The target is ribonuclease VapC from unclassified Lentisphaerota: MGHVRPERTPGNTTRMMMLDTNFLIAVEQPGSDADLRLRSWLDDDRRIGVCSIVWTEYLCGPLSPVKISAADAMIRWKEPFVVSDAAIAARLFNASGRHRGTLTDCMIAAVAIRCSATLATLNVDDFRAFTAHGLKLA

The starting antibody Fv, numbered sequentially along each chain: VH: EVQLVESGGGLVQPGGSLRLSCAASGFHIEYHILNWVRQAPGKGLEWVSYIINFIDYKYYADSVKGRFTISRDNAKNSLYLQMNSLRAEDTAVYYCARREPISNYSDVFVHWGQGTLVTVSS VL: DIQLTQSPSSLSASVGDRVTITCQASQDIDYDLNWYQQKPGKAPKLLIYDADYLHTGVPSRFSGSGSGTDFTFTISSLQPEDIATYYCQQYYSPRSWTFGGGTKVEIK

This is the structural model for those sequences.
Amino acid sequence: MGHVRPERTPGNTTRMMMLDTNFLIAVEQPGSDADLRLRSWLDDDRRIGVCSIVWTEYLCGPLSPVKISAADAMIRWKEPFVVSDAAIAARLFNASGRHRGTLTDCMIAAVAIRCSATLATLNVDDFRAFTAHGLKLA
Amino acid sequence: EVQLVESGGGLVQPGGSLRLSCAASGFHIEYHILNWVRQAPGKGLEWVSYIINFIDYKYYADSVKGRFTISRDNAKNSLYLQMNSLRAEDTAVYYCARREPISNYSDVFVHWGQGTLVTVSS
Amino acid sequence: DIQLTQSPSSLSASVGDRVTITCQASQDIDYDLNWYQQKPGKAPKLLIYDADYLHTGVPSRFSGSGSGTDFTFTISSLQPEDIATYYCQQYYSPRSWTFGGGTKVEIK
């Protein structure tokens, strides 16, 4: 077996904007609030990313290969969900009442917390409770 | 096969205008981030402008802001650079380059055109 | 903007020599530095990405190292086809990519 050098993670992700799935979809509408906010973050030299959970949800939608390729080129930071995120996500899930529909949101929040990144979502209320655990919301 | 071909360069007087074209083949420009990079004779590479085609987001180096406009025609699969109020320091070979994702965090330039020469002199 | 300072600006070496080029960034850019080769009359060619990863198809005599502000590019045994100008380039700033001033490499 040959050695595989691990991909380096960015050293400073505190200025990264991580997009939730609904935000990423909304960006595609010219003039939407999401579009205008994304443009302001690009103007401010912010890194724009998603976690692998969000990328999975985006790919599961009824998207053309064209739209997938365009989003892939635009979103340059795709942050993997890793084992240390599982502990954070479980802590969020247990602290917020173990509601069965919320695990995906806990996983998304866990990656943003690990990165000290700011999460952008259209459903701020779904994530508000996680701010007590270190989540930053746009 | 991915190809980029620049055209539209030539001799122009200071204060004049030129429009550069970059014809793409082997891929659809609307799904990529495209760039103009220039190189003055005997000098290094200088990034000029890019466009995120998907959302029509454009950004320019300070040296060209207000004078240059990047645009595209998706039907012709072509990128353009409209250069106005040209100055002697704009004399360069202008390259079209495609930004390539090479990892989850990194982009590079792999595909370049051969360049088109712009000469600004009286 | 992030400034990249390359040294030396030019050098001459014999076939088989070890060649070393440095690139210094005006701020910490982590590992976000690429190296390109440009032959006269040609577009640049990617050699090294992320400071020390060799791009596919690039000969193993080329290597890179460093992080933060100080980066090194090395040709372990200079070949005649390596006559070119070499550029570092940073992508730490998503909006504002910059290149070093270049290092011209010639054969004695």
């Amino acid at each position: 077996m040959g050695h595989v050098r691990p991909e380096r993670t960015p050293g400073n992700t505190t200025r990264m904007m991580m997009l939730d799935t609904n935000f990423l979809i909304a960006v595609e509408q010219p003039g939407s609030d999401a579009d205008l906010r994304l443009r302001s973050w690009l103007d401010d030299d912010r890194r724009i990313g998603v976690c692998s959970i969000v990328w999975t949800e985006y790919l599961c939608g009824p998207l053309s290969p064209v739209k997938i390729s365009a989003a892939d080129a635009m979103i340059r930071w795709k942050e993997p969900f890793v084992v240390s995120d599982a502990a954070i996500a479980a802590r969020l899930f247990n602290a917020s009442g173990r509601h069965r529909g919320t695990l995906t949101d806990c996983m998304i929040a866990a990656v943003a917390i690990r990165c000290s990144a700011t999460l952008a979502t259209l459903n701020v209320d779904d994530f508000r409770a996680f701010t007590a655990h270190g989540l930053k919301l746009a | 096969e991915v190809q980029l071909v620049e055209s539209g360069g030539g001799l122009v007087q200071p204060g004049g205008s030129l429009r550069l074209s970059c014809a793409a083949s082997g891929f659809h420009i609307e799904y990529h981030i495209l760039n103009w990079v220039r190189q003055a004779p005997g000098k290094g590479l200088e990034w000029v402008s890019y466009i995120i085609n998907f959302i029509d987001y454009k950004y320019y180096a300070d040296s060209v802001k207000g004078r240059f406009t990047i645009s595209r025609d998706n039907a012709k699969n072509s990128l353009y650079l409209q250069m106005n109020s040209l100055r002697a320091e704009d004399t360069a070979v202008y390259y079209c380059a495609r930004r390539e994702p090479i990892s989850n965090y990194s982009d590079v330039f792999v595909h370049w055109g051969q360049g088109t020469l712009v000469t600004v002199s009286s | 903007d992030i400034q990249l300072t390359q040294s030396p600006s030019s050098l001459s070496a014999s076939v088989g020599d070890r060649v070393t080029i440095t690139c210094q960034a005006s701020q910490d850019i982590d590992y976000d530095l690429n190296w390109y080769q440009q032959k006269p009359g040609k577009a640049p060619k990617l050699l090294i990405y992320d400071a020390d990863y060799l791009h596919t198809g690039v000969p193993s005599r080329f290597s890179g190292s460093g992080s933060g502000t100080d980066f090194t590019f090395t040709i372990s045994s200079l070949q005649p086809e390596d006559i070119a100008t070499y550029y570092c380039q940073q992508y730490y700033s998503p909006r504002s990519w910059t290149f070093g001033g270049g290092t011209k490499v010639e054969i004695k």

All structures and binding effects here are model predictions, so experiments might show something different.

## Design 1: heavy-chain Asn104→Ser

Predicted result for heavy-chain Asn104→Ser: a neutral change, so the starting design remains the parent. In CDR-H3, asparagine rests against target Glu7 and makes backbone hydrogen bonds to it and to target Lys78. Serine keeps the backbone bond to Glu7 and adds one from its side chain, but loses the link to Lys78. The exchange appears to be roughly even.

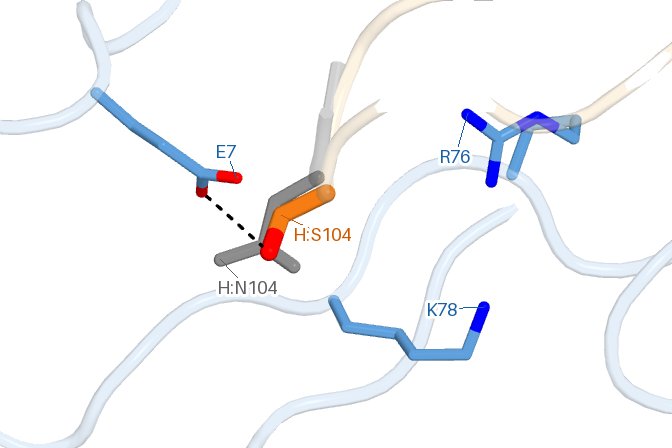
Heavy-chain Asn104→Ser, with the old side chain in gray, the new one in orange, and target Glu7, Arg76 and Lys78 in blue. Here and below, any dashes link polar atoms that lie close in one sampled model; a bond that most other predictions lack is treated as absent in the text.

## Design 2: heavy-chain Phe54→Lys

Our model estimates that heavy-chain Phe54→Lys leaves binding about the same, and it is not kept. The CDR-H2 ring lies against target Glu28, Lys67, Ala70 and Met74. Lysine gives up that packing and puts a positive charge near target Lys67. New contacts elsewhere, including a salt bridge from light-chain Asp30 to target Arg8, may offset this unfavorable chemistry.

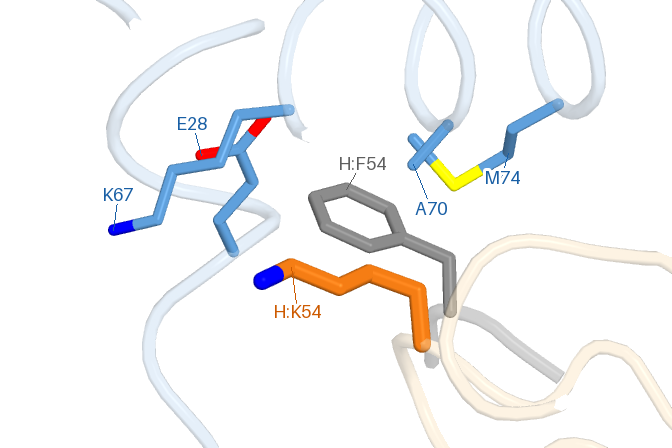
Heavy-chain Phe54→Lys beside target Glu28, Lys67, Ala70 and Met74.

## Design 3: heavy-chain Ile33→Thr

The binder with heavy-chain Ile33→Thr is expected to bind about as avidly as the parent, which stays in place. Isoleucine in CDR-H1 only grazes target Ala73, and the smaller, more polar threonine makes no lasting contact. There is probably little to lose here in this parent.

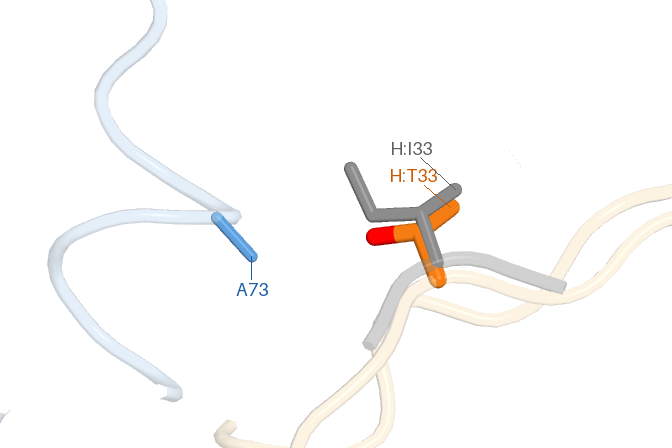
Heavy-chain Ile33→Thr near target Ala73.

## Design 4: heavy-chain Phe54→Ile

The modelled interaction of the heavy-chain Phe54→Ile variant keeps roughly the strength of the parent, and the replacement is set aside. Isoleucine is still hydrophobic but has less reach than the ring, retaining only target Ala70. Light-chain Arg95 meanwhile gains a salt bridge with target Asp45. Together with the lysine result, this suggests that the ring is dispensable in this parent despite its broad contact.

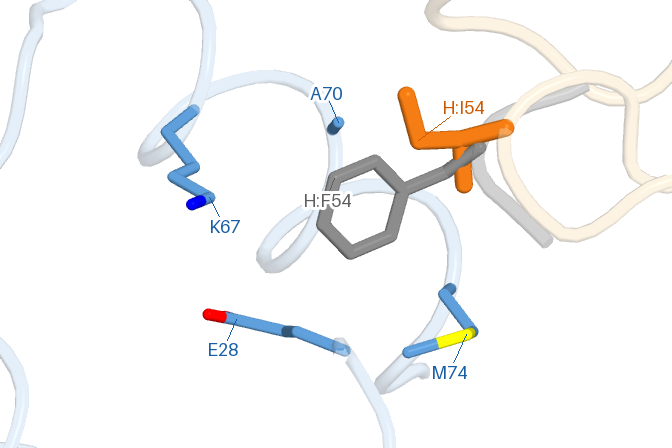
Heavy-chain Phe54→Ile with target Glu28, Lys67, Ala70 and Met74.

## Design 5: heavy-chain Tyr105→Phe and light-chain Tyr53→Lys

Predicted result for heavy-chain Tyr105→Phe with light-chain Tyr53→Lys: little change, and neither is carried forward. The CDR-H3 tyrosine lies along target Glu7 through Pro10 and Trp77, and hydrogen-bonds to target Glu79. Phenylalanine, lacking the hydroxyl, loses that bond and touches only target Arg8 and Trp77.

In CDR-L2, lysine trades packing against target Arg5 and a hydrogen bond to the target Pro6 backbone for a like charge near Arg5. Gains elsewhere may compensate, such as heavy-chain Ile55 reaching target Leu38 and light-chain Asp30 pairing with target Arg8.

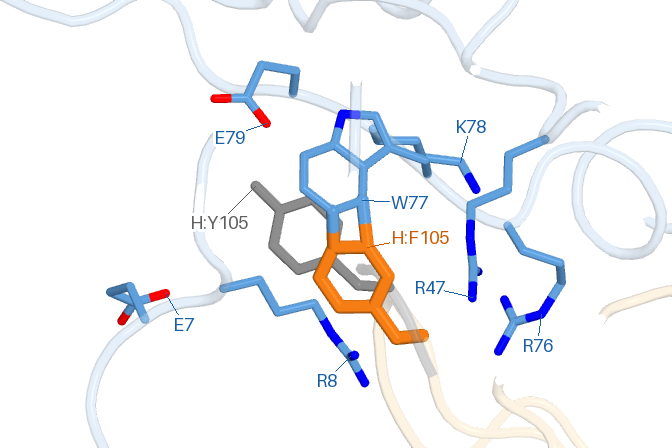
Heavy-chain Tyr105→Phe among target residues including Glu7, Arg8, Trp77 and Glu79.

## Design 6: heavy-chain Asn53→Pro

Our model estimates that heavy-chain Asn53→Pro boosts binding, and this design becomes the parent. Asparagine at this CDR-H2 position has no stable target contact, and proline only brushes target Ala70, so the benefit is probably indirect.

Neighboring heavy-chain Phe54 now reaches target Leu24 and Ala71, and heavy-chain Glu30 meets target Val66, although heavy-chain Asp56 loses its backbone bond to target Arg39. Proline restricts the backbone and may hold the loop in a shape that suits the nonpolar faces of the target's helices.

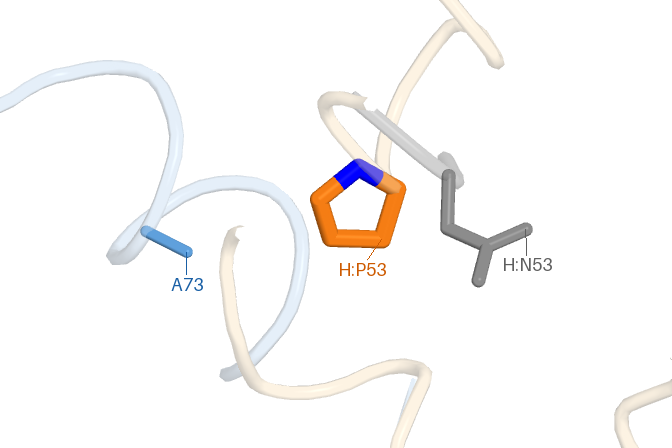
Heavy-chain Asn53→Pro near target Ala73.

## Design 7: heavy-chain Tyr31→Glu and Pro101→Arg

The binder with heavy-chain Tyr31→Glu and Pro101→Arg is expected to bind more avidly than the parent, and both replacements are carried forward. In CDR-H1, glutamate rests against target Val66 and Ser69, as tyrosine does. In CDR-H3, proline hardly reaches target Arg76, whereas the long arginine forms a salt bridge with target Asp72 and hydrogen-bonds to its backbone.

The new arginine also sits near the positive target Lys78, and heavy-chain Ser103 and Ser106 lose backbone bonds to target Arg76. The Asp72 contacts are a plausible source of the gain, but neither replacement is tested alone.

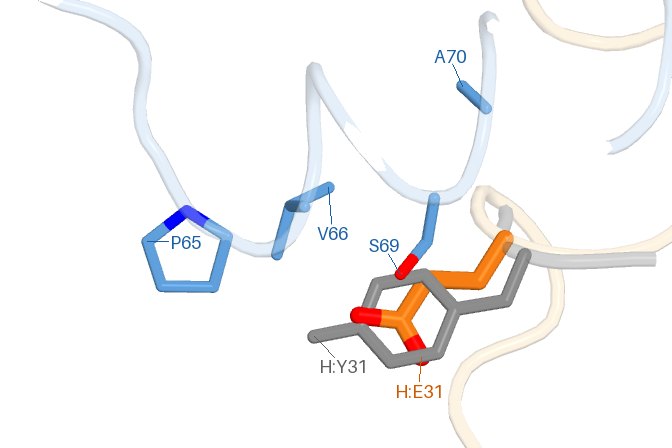
Heavy-chain Tyr31→Glu beside target Pro65, Val66, Ser69 and Ala70.

## Design 8: heavy-chain Ile52→Thr and Tyr105→Ile

With heavy-chain Ile52→Thr and Tyr105→Ile, the computed interaction stays about as strong as the parent's, and neither is kept. Threonine in CDR-H2 retains contact with target Met74 but no longer reaches target Leu42. Isoleucine in CDR-H3 gives up target Trp77, lies along target Arg8, Thr9 and Pro10, and bonds through its backbone to target Arg76. The contacts seem to be redistributed without net benefit.

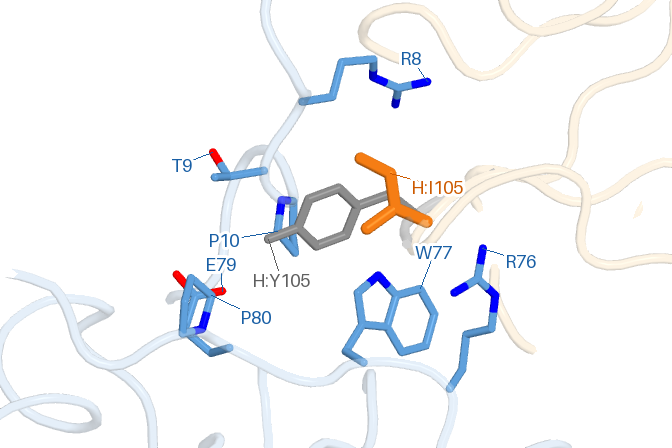
Heavy-chain Tyr105→Ile among target residues including Arg8, Thr9, Pro10, Arg76 and Trp77.

## Design 9: light-chain His55→Phe

Predicted result for light-chain His55→Phe: a neutral change that leaves the parent as it is. Neither side chain makes a persistent target contact from this CDR-L2 position, which likely explains why a more hydrophobic ring adds nothing.

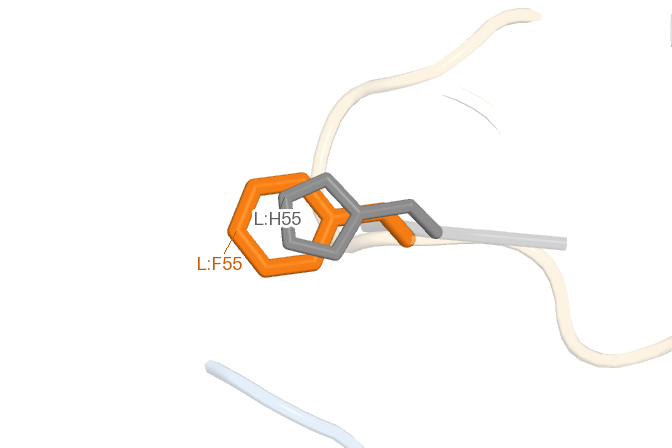
Light-chain His55→Phe, with no target residue close enough to draw.

## Design 10: heavy-chain Phe54→Tyr

Our model estimates that heavy-chain Phe54→Tyr makes little difference to binding, so phenylalanine stays. Tyrosine preserves the ring's contacts, extends them to target Val27 and Tyr58, and hydrogen-bonds to target Tyr58 and the target Leu24 backbone. Burying a hydroxyl costs it its bonds to water, and the new bonds may only repay that cost.

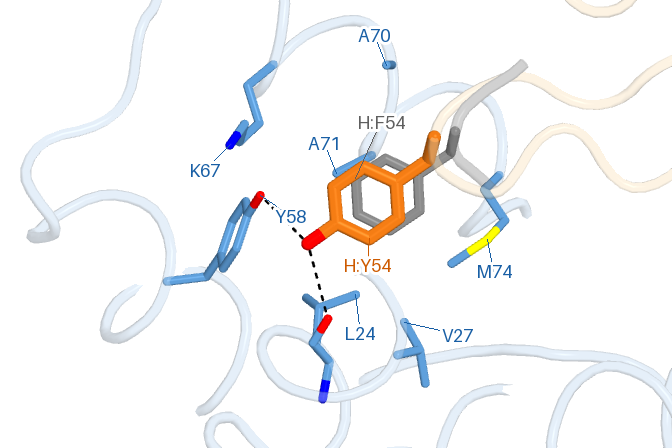
Heavy-chain Phe54→Tyr among target residues including Leu24, Val27, Tyr58 and Met74.

## Design 11: heavy-chain Asp107→Thr

The binder with heavy-chain Asp107→Thr is predicted to bind about as tightly as the parent, and it is not adopted. Threonine in CDR-H3 still touches target Arg76 but cannot form the aspartate's salt bridge. Either that bridge contributes little, or it is balanced by new links from heavy-chain Arg101 to the target Ile75 backbone and from light-chain Arg95 to target Asp45.

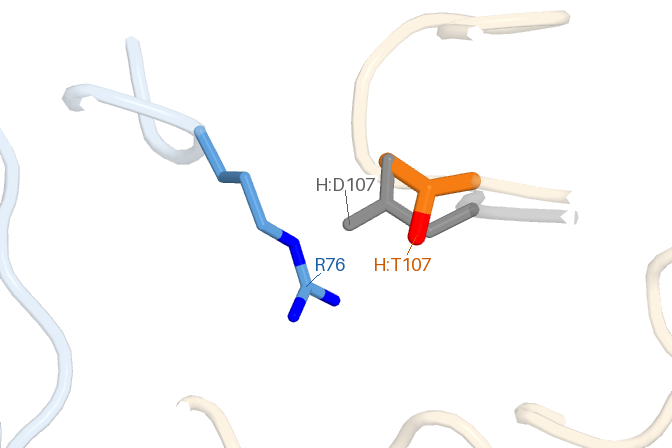
Heavy-chain Asp107→Thr beside target Arg76.

## Design 12: light-chain Tyr91→Asp

The modelled interaction of the light-chain Tyr91→Asp variant gains strength over the parent, making this the new parent. Tyrosine in CDR-L3 simply leans on target Arg76. Aspartate keeps that contact and adds a salt bridge and a backbone hydrogen bond, while heavy-chain Asp107 loses its own bridge to the same arginine.

Light-chain position 91 may be the better place from which to meet this charge. Other shifts could also contribute, including a new salt bridge from light-chain Asp50 to target Arg8.

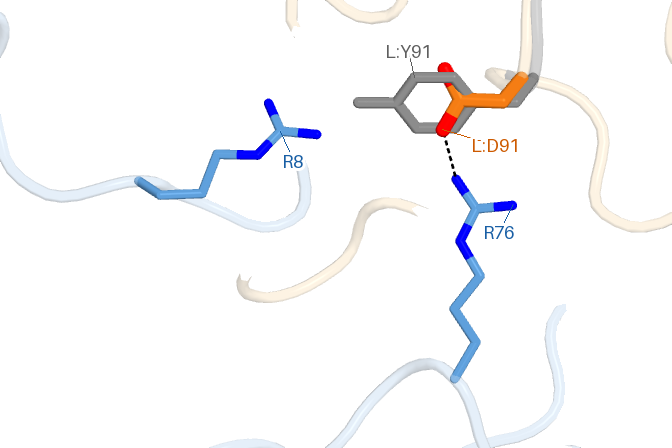
Light-chain Tyr91→Asp with target Arg8 and Arg76.

## Design 13: heavy-chain Ile55→Asn

Predicted result for heavy-chain Ile55→Asn: a setback, so isoleucine is retained. This CDR-H2 residue nestles among target Val27, Leu38, Arg39 and Met74, with a backbone bond to Arg39. Asparagine exchanges these contacts for hydrogen bonds to target Asp35 and the Val27 backbone, and heavy-chain Phe54 slips away from target Leu24 and Lys67. The two side chains are similar in size, so this largely nonpolar patch appears to need hydrophobic contact more than added hydrogen bonds.

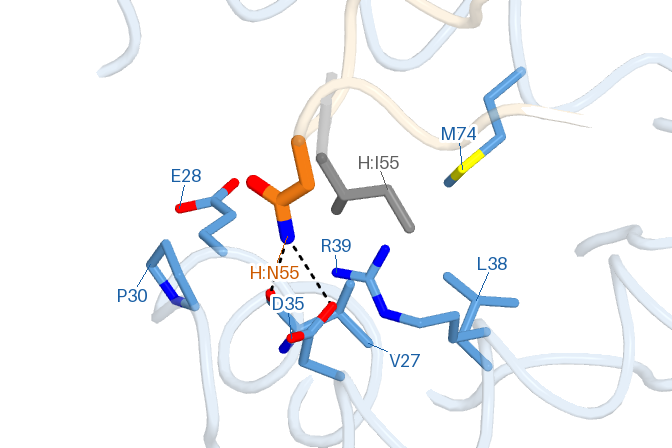
Heavy-chain Ile55→Asn among target residues including Val27, Asp35, Leu38, Arg39 and Met74.

## Design 14: heavy-chain Arg101→Lys and light-chain Asp50→Ser

Our model estimates that heavy-chain Arg101→Lys with light-chain Asp50→Ser leaves binding essentially unchanged, and the parent stands. Lysine loses the arginine's hold on target Asp72, Ala73 and Arg76 while staying near the like charge of target Lys78. Serine in CDR-L2 has a backbone hydrogen bond to target Arg8 in place of a salt bridge.

Light-chain Asp52 gains a bridge to Arg8 as light-chain Asp32 loses one. These contacts do not readily explain the level result, which cautions against crediting design 7 to the Asp72 bridge alone.

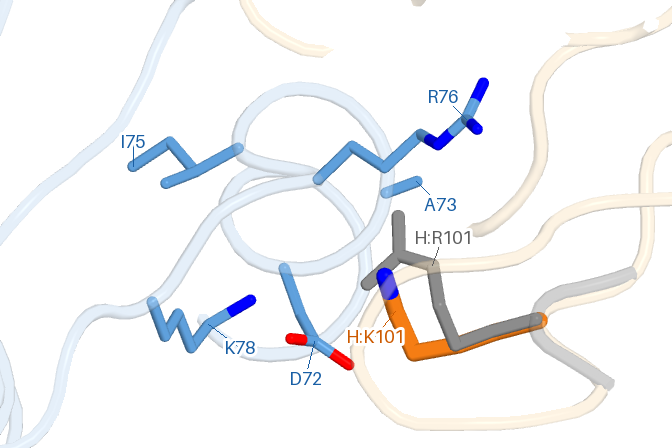
Heavy-chain Arg101→Lys with target Asp72, Ala73, Ile75, Arg76 and Lys78.

## Design 15: heavy-chain Tyr57→Leu

The binder with heavy-chain Tyr57→Leu is expected to bind far less avidly than the parent, and the replacement is dropped. Both side chains lie against target Arg39 and Leu42 from CDR-H2, but only tyrosine hydrogen-bonds to the side chain and backbone of target Asp43.

Nearby, heavy-chain Ile52 loses target Leu42 and heavy-chain Ile55 loses target Leu38. A new bond from heavy-chain Tyr59 to Asp43 does not rescue the design. Heavy-chain Tyr57 thus seems both to anchor the loop and to help seat its hydrophobic neighbors.

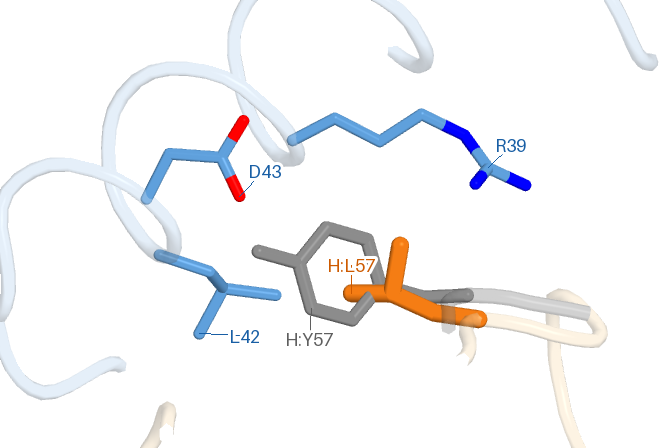
Heavy-chain Tyr57→Leu beside target Arg39, Leu42 and Asp43.

## Design 16: light-chain Tyr31→Asp

The computed interaction of the light-chain Tyr31→Asp variant roughly matches the parent's, and tyrosine is retained. In CDR-L1, aspartate swaps contact with target Arg5 for a salt bridge to target Arg8. Light-chain Asp50 takes over the Arg5 bridge from light-chain Asp52, and heavy-chain Arg101 loses its bridge to target Asp72. These target arginines already have acidic partners, so another may merely reshuffle the pairings.

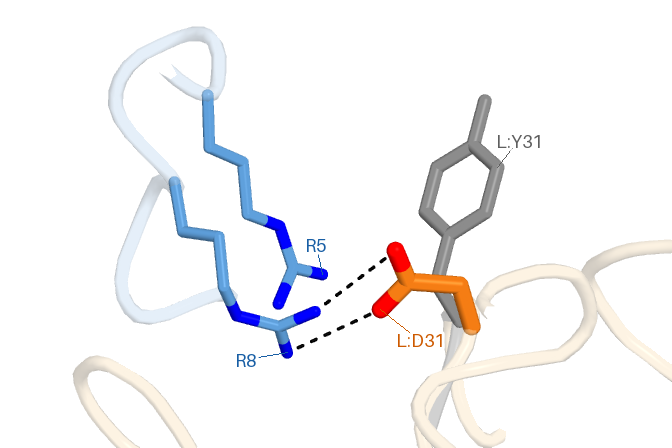
Light-chain Tyr31→Asp with target Arg5 and Arg8.

## The resulting binder

Design 12 is the best overall, with predicted binding far better than that of the start and a confidently modelled interface. It carries heavy-chain Tyr31→Glu, Asn53→Pro and Pro101→Arg, plus light-chain Tyr91→Asp.

Its sequence: VH: EVQLVESGGGLVQPGGSLRLSCAASGFHIEEHILNWVRQAPGKGLEWVSYIIPFIDYKYYADSVKGRFTISRDNAKNSLYLQMNSLRAEDTAVYYCARRERISNYSDVFVHWGQGTLVTVSS VL: DIQLTQSPSSLSASVGDRVTITCQASQDIDYDLNWYQQKPGKAPKLLIYDADYLHTGVPSRFSGSGSGTDFTFTISSLQPEDIATYYCQQDYSPRSWTFGGGTKVEIK

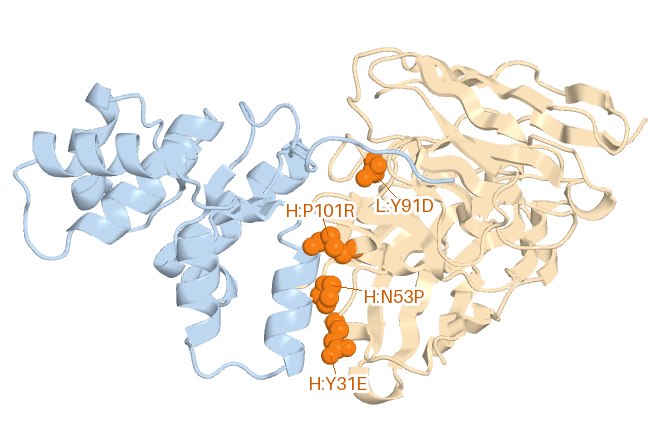
The whole final complex, with the target in pale blue, the binder in pale orange, and side chains that differ from the start as orange spheres.

## What this target wants

The predictions favor a CDR-H2 seated closely against the target's helices. That means proline at heavy-chain 53, a hydrophobic side chain such as isoleucine at heavy-chain 55 for target Val27, Leu38 and Met74, and tyrosine at heavy-chain 57 to hydrogen-bond with target Asp43.

They also favor aspartate at light-chain 91, facing target Arg76, and the combination of heavy-chain Glu31 and Arg101, whose separate contributions remain unresolved. Light-chain aspartates already meet target Arg5 and Arg8, and an extra one brings no predicted gain. Heavy-chain positions 54 and 105 make broad contacts yet tolerate every replacement tried, although 105 is changed only alongside other positions.

The changes to avoid are a polar side chain such as asparagine at heavy-chain 55 and, above all, giving up the hydrogen-bonding ring of heavy-chain Tyr57.